A nanobody against a SIP domain-containing protein from Cytophagales

Our target is a SIP domain-containing protein from Cytophagales, with the sequence: MPGVPKRLGDTMDDLLGRSLYRTESKYHFFFGDETSLRLFSSLTHKIHANNQEYFGVLELREACTELPEQAGLMLDVVPRSDIPAGHAIHYVETLHERVWHVWHTAAFYLTGNAHSIKAFRKAILERGVDARNIIVQPYRAEGL

Our starting nanobody, numbered sequentially rather than by an antibody scheme, is: EVQLVESGGGLVQAGGSLRLSCVASGITLSGHLMAWYRQPPGNERDWVATIGRYTTAYADSVKGRFTVSRDNAKNTLYLQMNSLEPEDTATYYCWDRALIIWGQGTLVTVSS

This is the structural model for those sequences.
């Protein structure tokens, strides 16, 4: 079939990126893990093309801390914790109020491990994020 | 009021070195994702280097010659520039992603 890309995973992430992208939002906040990087790269291309801003935090294993910059992503990194999203929640809760004043209005993309997504979603709702601005995309097995 | 102020620019001969500073006031930068950009005369602003809590990254054109670092006690971001080339001539800016703020820039001119 003409137009079939060389890497199926990239095509799936591009399709998801188009589906999930909130074109009207000026600010985009990412939460995820090692499984999120290709999707976030797709979203950041769209965000950049539209002169919008992104920010966010990744929970990564120590061996993976260099992966965001290799993917061209300017996201903060915290270590994975035993408590779902524990370090990422702490990160958000300790952001300076001037930073949070901007970013709590963003489109929030919560990706990766489903338990971590659930915990992080609860935490940002408690910090005033509008549920209508929250997009959830849990990790999915290749080919589903 | 939060501000980023760059300094350390100037005229330098090719092959020389400079260290740029970016001092923050009004907020503590510890752990912030920060970057250096540069704008050559008549051109777009280009990414140079990024420093985060755990990682650094560099544009291919500066790898091995430039080093980004920070001193949290001084609330200052640095860019050490070695083996400068005329193509490095630009106004250099620091950027804080979380605050969405730029500094005013500092001019670096590399003469042949």
């Amino acid at each position: 079939m003409p137009g079939v890309p060389k890497r199926l995973g990239d095509t799936m992430d591009d399709l998801l990126g188009r589906s999930l992208y909130r074109t009207e939002s000026k600010y985009h906040f990412f939460f995820g893990d090692e499984t999120s990087l290709r999707l976030f790269s797709s979203l950041t291309h769209k965000i950049h093309a539209n002169n919008q801003e992104y920010f966010g935090v990744l929970e990564l294993r120590e061996a993976c801390t260099e992966l965001p910059e290799q993917a061209g992503l300017m996201l903060d990194v915290v270590p994975r914790s035993d408590i779902p999203a524990g370090h990422a929640i702490h990160y958000v809760e300790t952001l300076h109020e001037r930073v949070w004043h901007v970013w709590h209005t963003a489109a929030f993309y919560l990706t990766g491990n489903a338990h971590s997504i659930k915990a992080f979603r609860k935490a940002i709702l408690e910090r005033g994020v509008d549920a209508r601005n929250i997009i959830v995309q849990p990790y999915r097995a290749e080919g589903l | 009021e939060v501000q980023l102020v760059e300094s350390g620019g100037g005229l330098v001969q090719a092959g020389g070195s400079l260290r740029l500073s970016c001092v923050a006031s009004g907020i503590t930068l510890s752990g912030h994702l920060m970057a250096w950009y540069r704008q050559p005369p008549g051109n777009e602003r280009d990414w140079v280097a990024t420093i985060g809590r755990y990682t650094t990254a560099y544009a291919d054109s500066v790898k091995g010659r430039f080093t980004v670092s920070r001193d949290n006690a001084k609330n200052t971001l640095y860019l050490q520039m070695n083996s400068l080339e005329p193509e490095d001539t630009a106004t250099y800016y620091c950027w804080d992603r979380a605050l969405i703020i730029w500094g005013q820039g500092t001019l670096v001119t590399v003469s042949s």

Every structure and change in binding here is a computational prediction, not an observation.

We begin with R53K and T55S in the binder's CDR2. Under this design, interaction with the target is predicted to be disfavoured. Originally, R53 rests against the target's Y91, and T55 just grazes its T65. Both mutations are conservative, yet the design has no reliable pose, so we cannot say which contact suffers. We keep the starting nanobody as the current lead.

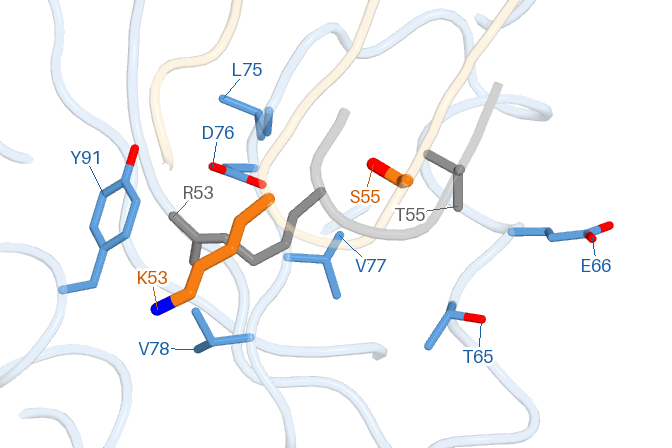
R53K and T55S near target T65, D76 and Y91, with old side chains gray, new ones orange and target residues blue. These views use one predicted model apiece and draw its polar contacts as dashes; some don't hold up in repeat predictions, and the text doesn't count them.

Next come T50V in CDR2 and R97L in CDR3. The modelled interface is much less stable. T50 only brushes the target's M74, but R97 lies against the target's Y54, F55 and M74 and hydrogen-bonds to that tyrosine's backbone. A leucine side chain cannot make such a bond. That is a plausible cause, though we have two mutations and no trustworthy pose.

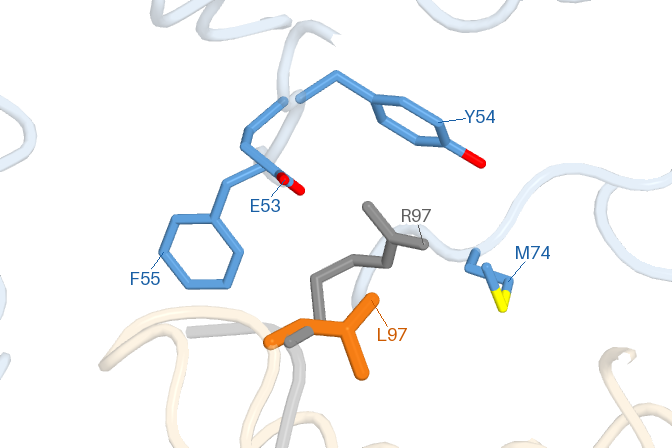
R97L beside target Y54, F55 and M74.

Following Y54L and T55Y, both in CDR2, the binder is expected to bind more tightly. At binder position 54, tyrosine contacts the target's V77 and P79, whereas leucine contacts V77 and V78, a natural hydrophobic match. At 55, a threonine that hardly reaches the target becomes a tyrosine that leans on V77 and hydrogen-bonds to the backbone of L75. The pair seems to fit this strand better, and it becomes the current lead.

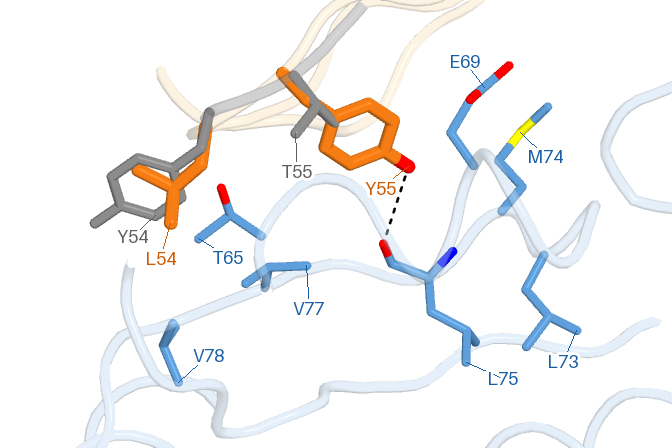
T55Y and Y54L with target L75, V77 and V78.

For R53I in CDR2 with W95I in CDR3, the prediction is a large loss of affinity. I53 keeps the contact with the target's Y91 and adds packing and a backbone hydrogen bond with D76. But the binder's W95 had covered the target's M74, and the smaller isoleucine makes no lasting contact. The binder's L33 also leaves M74, while its W47 moves in. Losing the broad tryptophan ring may outweigh the gains.

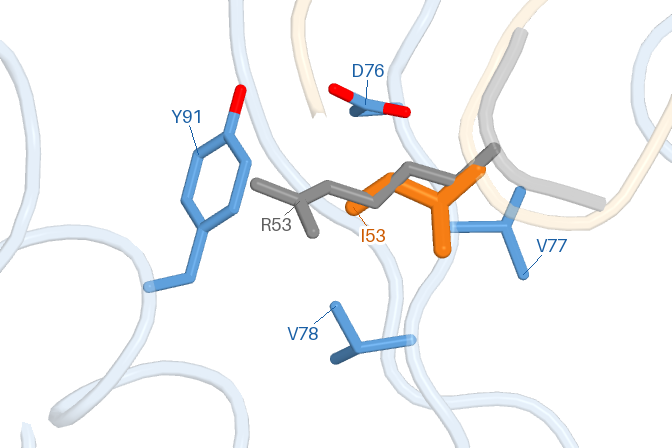
R53I near target D76, V78 and Y91.

Here is the call for H32T in CDR1 with T56I in CDR2: predicted binding is about flat. Neither original residue has a steady hold on the target. Afterwards, T32 skims the target's D76 and I56 still has no partner. Little changes at the interface, and the current lead stays.

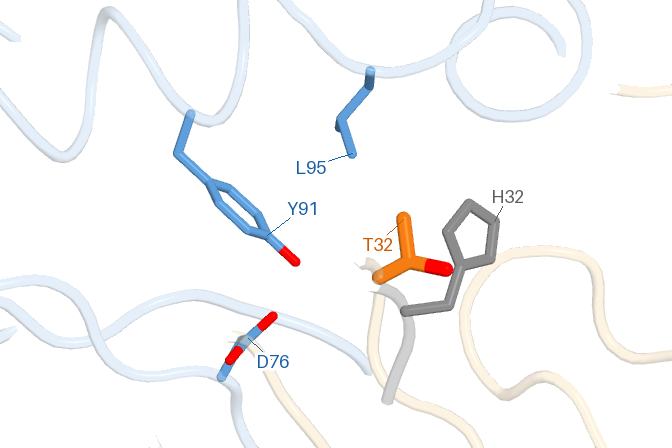
H32T near target D76, Y91 and L95.

Now we pair T56I with G31A in CDR1. Under this design, the interaction is predicted to be less favourable. The binder's G31 grazes the target's D76, and alanine adds only a faint touch on Y91, while I56 remains unengaged. The target's R98 even gains a salt bridge with the binder's E1 and a contact with its L99. These contacts do not explain the decline.

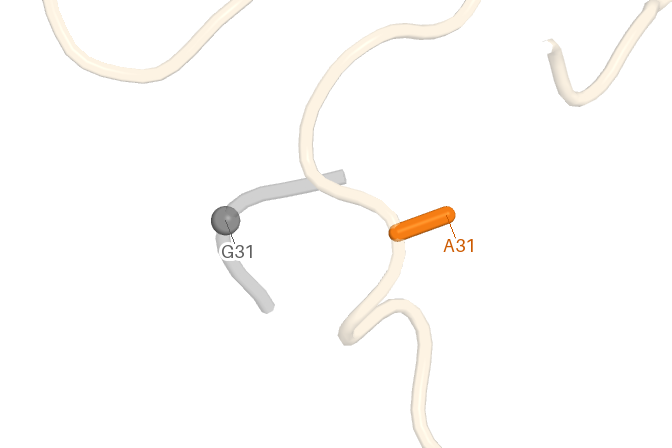
G31A, with the old binder laid onto the new pose and no target residue close enough to draw.

After L54F and Y55K in CDR2, the computed interface is far less stable. In the current lead, these positions cover the target's V77 and V78 and bond to the backbone of L75. Phenylalanine changes the shape presented to the valines, and lysine replaces a ring with a flexible, charged chain. Either could be unwelcome, but no dependable pose emerges to tell us.

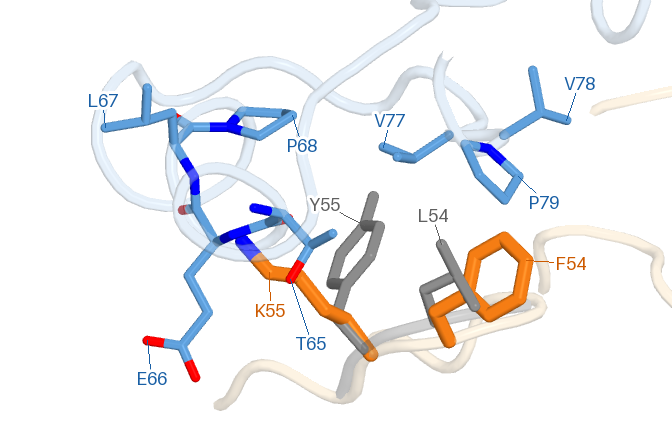
Y55K and L54F laid onto the earlier design's pose, near target T65, P68, V77 and V78.

Following G31K in CDR1 and R97D in CDR3, we expect much weaker binding. G31 has only its glancing contact with the target's D76. R97, however, now hydrogen-bonds to the backbones of the target's Y54 and M74 and lies against F55. Aspartate is short, oppositely charged and unable to donate those bonds. That probably matters, although the pose is uncertain and the lysine may contribute.

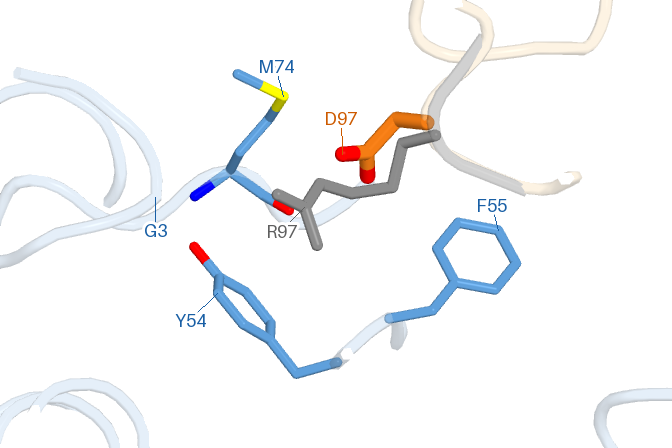
R97D laid onto the earlier design's pose, near target Y54, F55 and M74.

For R53V in CDR2 with A98P in CDR3, the prediction is a gain of affinity. Where arginine contacted only the target's Y91, valine nestles against D76, V78 and Y91 and makes a backbone hydrogen bond to D76. Proline keeps alanine's contacts with the target's F55 and V99 and its backbone bond to W103, and also reaches L95. Nearby, the binder's L54 gains a backbone-to-backbone bond with the target's V77, while its Y55 gives up the bond to L75 and meets P68. Compact, nonpolar residues appear to seat both loops more closely, and we carry both mutations into the current lead.

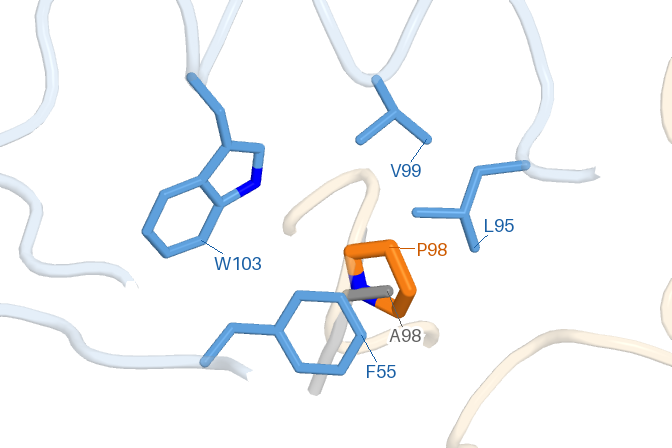
A98P among target F55, L95, V99 and W103.

Here is the call for I27V in CDR1 with L99R in CDR3: predicted binding is sharply down. The binder's I27 rests on the target's H96, and its L99 on R98 and V99. Valine shortens one contact, and arginine could bring a positive charge up against the target's R98. Repulsion is a reasonable guess, but there is no reliable pose to check it against.

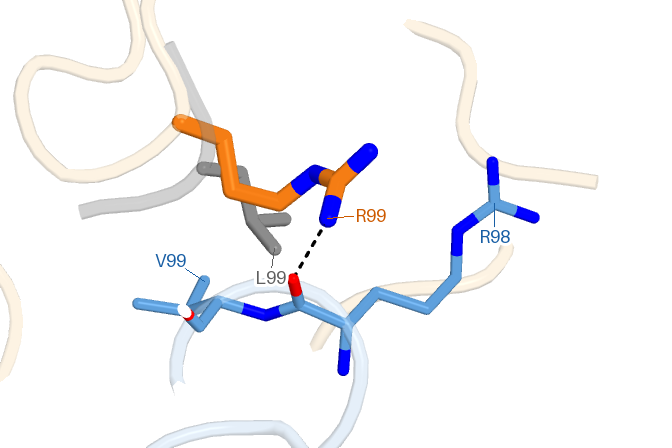
L99R beside target R98 and V99.

Under G26L and I27L, both in CDR1, the interaction is predicted to be disfavoured. L27 still contacts the target's H96 and adds R98. But the backbone hydrogen bond from the binder's G26 to H96 disappears, leaving L26 just brushing R98, and the binder's V53 loses the target's V78. The extra bulk may shift the loop, at a cost that new packing does not repay.

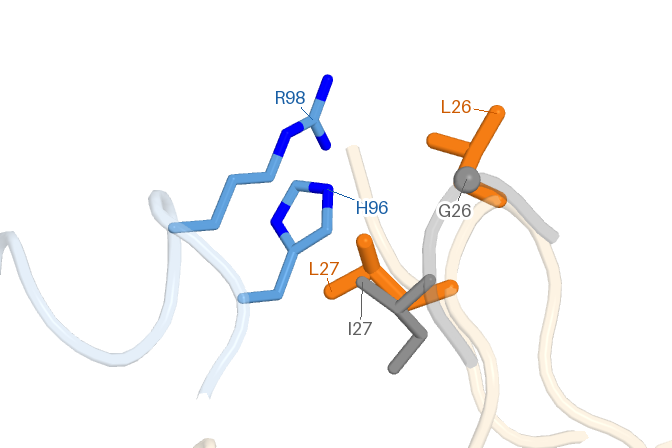
I27L and G26L beside target H96 and R98.

After G31A in CDR1 and I100L in CDR3, the modelled interface is more stable. Glycine only skimmed the target here, and the alanine methyl now settles on its T94. Leucine keeps isoleucine's contacts with the target's Y27 and E53 but releases W103, and the binder's V2 picks up H96. Remember that G31A was part of a predicted loss earlier, so its value may depend on its surroundings, or I100L may be responsible. Both go into the current lead.

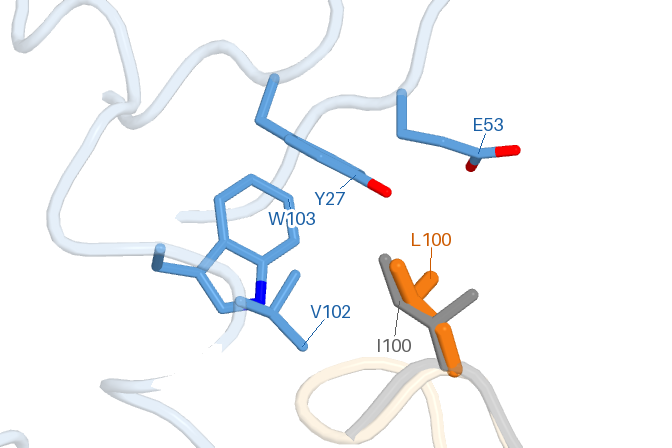
I100L near target Y27, E53 and W103.

Following Y55H in CDR2 and L100N in CDR3, the binder is expected to bind less tightly. By now its Y55 sits against the target's P68, E69, L73 and M74 and bonds to the backbone of L73. Histidine moves toward T65 and V77 and bonds to E69 instead. N100 bonds to the target's E53 but loses Y27. Farther away, the binder's V2, G26 and H32 lose contacts with the target's H96 and L95. The new polar bonds seem a poor trade for that packing.

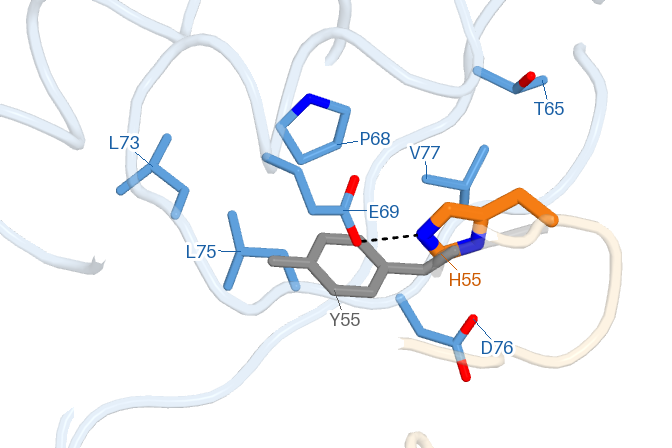
Y55H near target T65, P68, E69, L73 and V77.

For G52K in CDR2 with L99F in CDR3, the prediction is a loss of affinity. Glycine hardly touched the target's D76, while lysine lies against it, forms a salt bridge with E69 and bonds to the backbone of L75. Phenylalanine has the same target partners as leucine, R98 and V99. That sounds attractive, but the same contacts around H96 and L95 are lost. Perhaps the larger residues displace the binder.

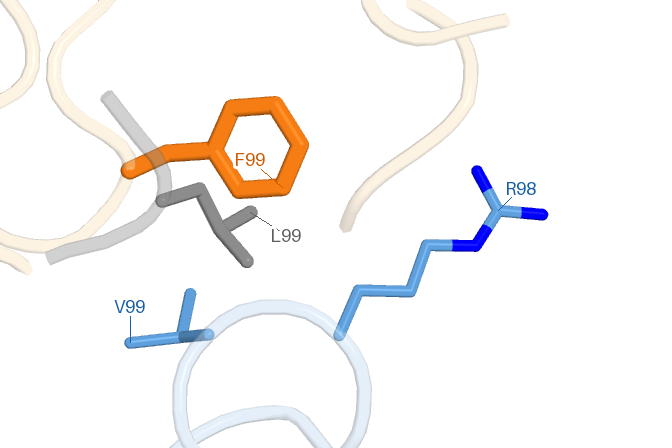
L99F beside target R98 and V99.

Here is the call for T50I and A57S in CDR2: predicted binding is down. Isoleucine turns a faint touch on the target's M74 into packing with M74 and E69. Serine keeps alanine's contact with E69 and adds a hydrogen bond, and the binder's R97 gains a salt bridge with the target's E53. Once more, though, the contacts around H96 and L95 go, which suggests that local gains come at a price across the interface.

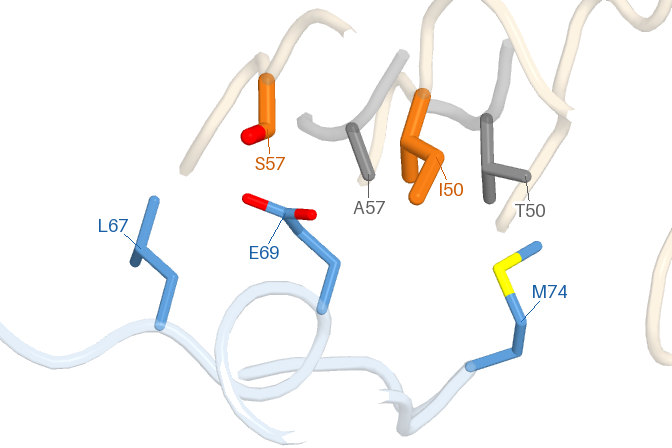
T50I and A57S with target L67, E69 and M74.

Under G26N in CDR1 and T56R in CDR2, the interaction is predicted to be essentially unaffected. Asparagine preserves glycine's backbone bond to the target's H96, which leucine did not, so that bond does not require glycine. Arginine, like threonine, only brushes the target's E69 and forms no salt bridge despite its charge. We keep the current lead.

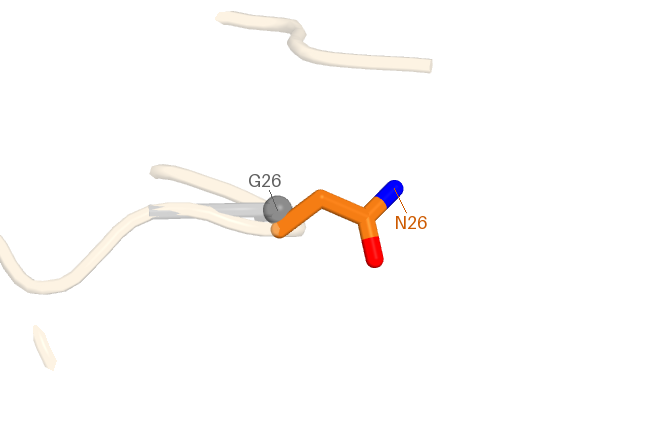
G26N, with no target residue close enough to draw.

After V53I and Y55H in CDR2, the computed interface is much less stable. Isoleucine retains valine's contacts with the target's D76 and Y91 but misses V78. Histidine again loses tyrosine's hold on P68, L73 and M74, this time without bonding to E69, and the contacts around H96 and L95 slip again. Each mutation has now appeared in two predicted losses, always with a partner, so both are suspect.

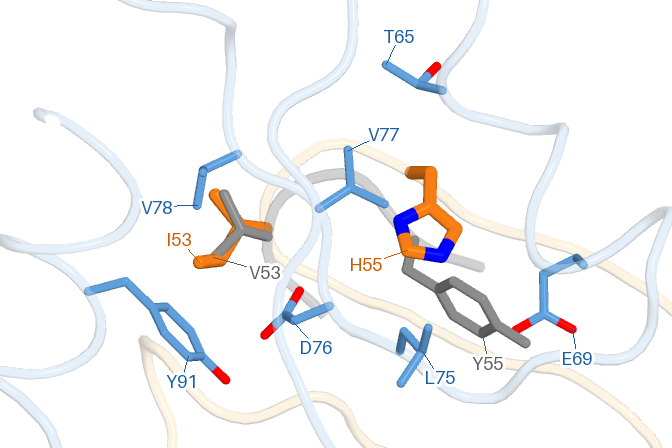
Y55H and V53I with target T65, E69, D76, V78 and Y91.

Following A57N in CDR2 and R97L in CDR3, we expect far weaker binding. Asparagine contacts the target's E69 just as alanine does. Leucine keeps arginine's packing on the target's F55 and M74 but loses the hydrogen bond to the backbone of its Y54, and the H96 and L95 contacts fall away too. Every design replacing R97 fares much worse in the predictions, suggesting that packing alone is not enough here.

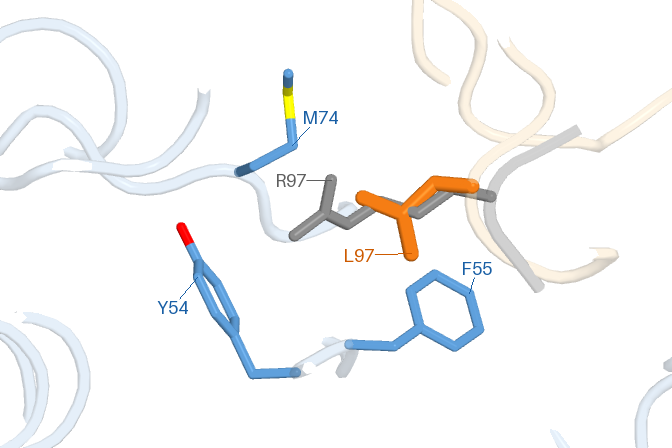
R97L with target Y54, F55 and M74.

The best design overall carries G31A, R53V, Y54L, T55Y, A98P and I100L. It is predicted to bind far better than the start, with a confidently modelled interface, and its sequence is: EVQLVESGGGLVQAGGSLRLSCVASGITLSAHLMAWYRQPPGNERDWVATIGVLYTAYADSVKGRFTVSRDNAKNTLYLQMNSLEPEDTATYYCWDRPLLIWGQGTLVTVSS

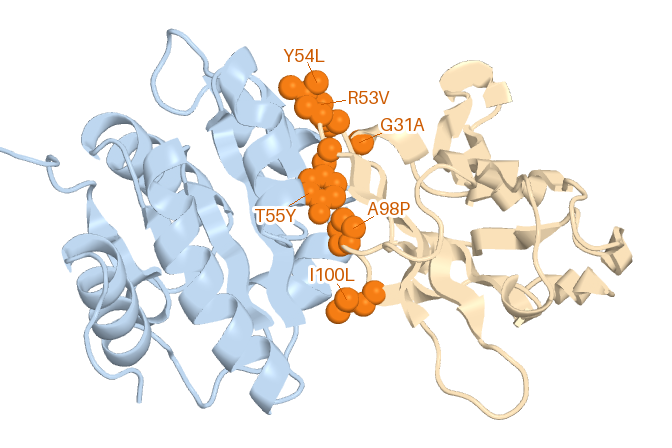
The final complex, with the target pale blue, the binder pale orange and side chains that differ from the start shown as orange spheres.

So what does this target want? Bearing in mind that mutations always came in pairs, the predictions favour a CDR2 that follows the target's strand from D76 to P79. That means a compact valine at binder position 53 and leucine at 54, both making backbone hydrogen bonds, then tyrosine at 55 against the target's P68, E69, L73 and M74. In CDR3, they favour arginine at 97, bonding to the backbone of the target's Y54, followed by nonpolar residues: proline at 98 against the target's F55, L95 and V99, and leucines at 99 and 100. Around the target's T94, L95 and H96, they favour a small alanine at binder position 31, isoleucine at 27 and an intact backbone bond from 26. Position 56 appears comparatively tolerant.

The predictions argue against replacing the binder's R97 or W95, putting histidine or lysine at 55, enlarging V53 to isoleucine, or placing a positive charge near the target's R98. They also warn against buying a new hydrogen bond or salt bridge at the expense of the contacts around the target's L95 and H96.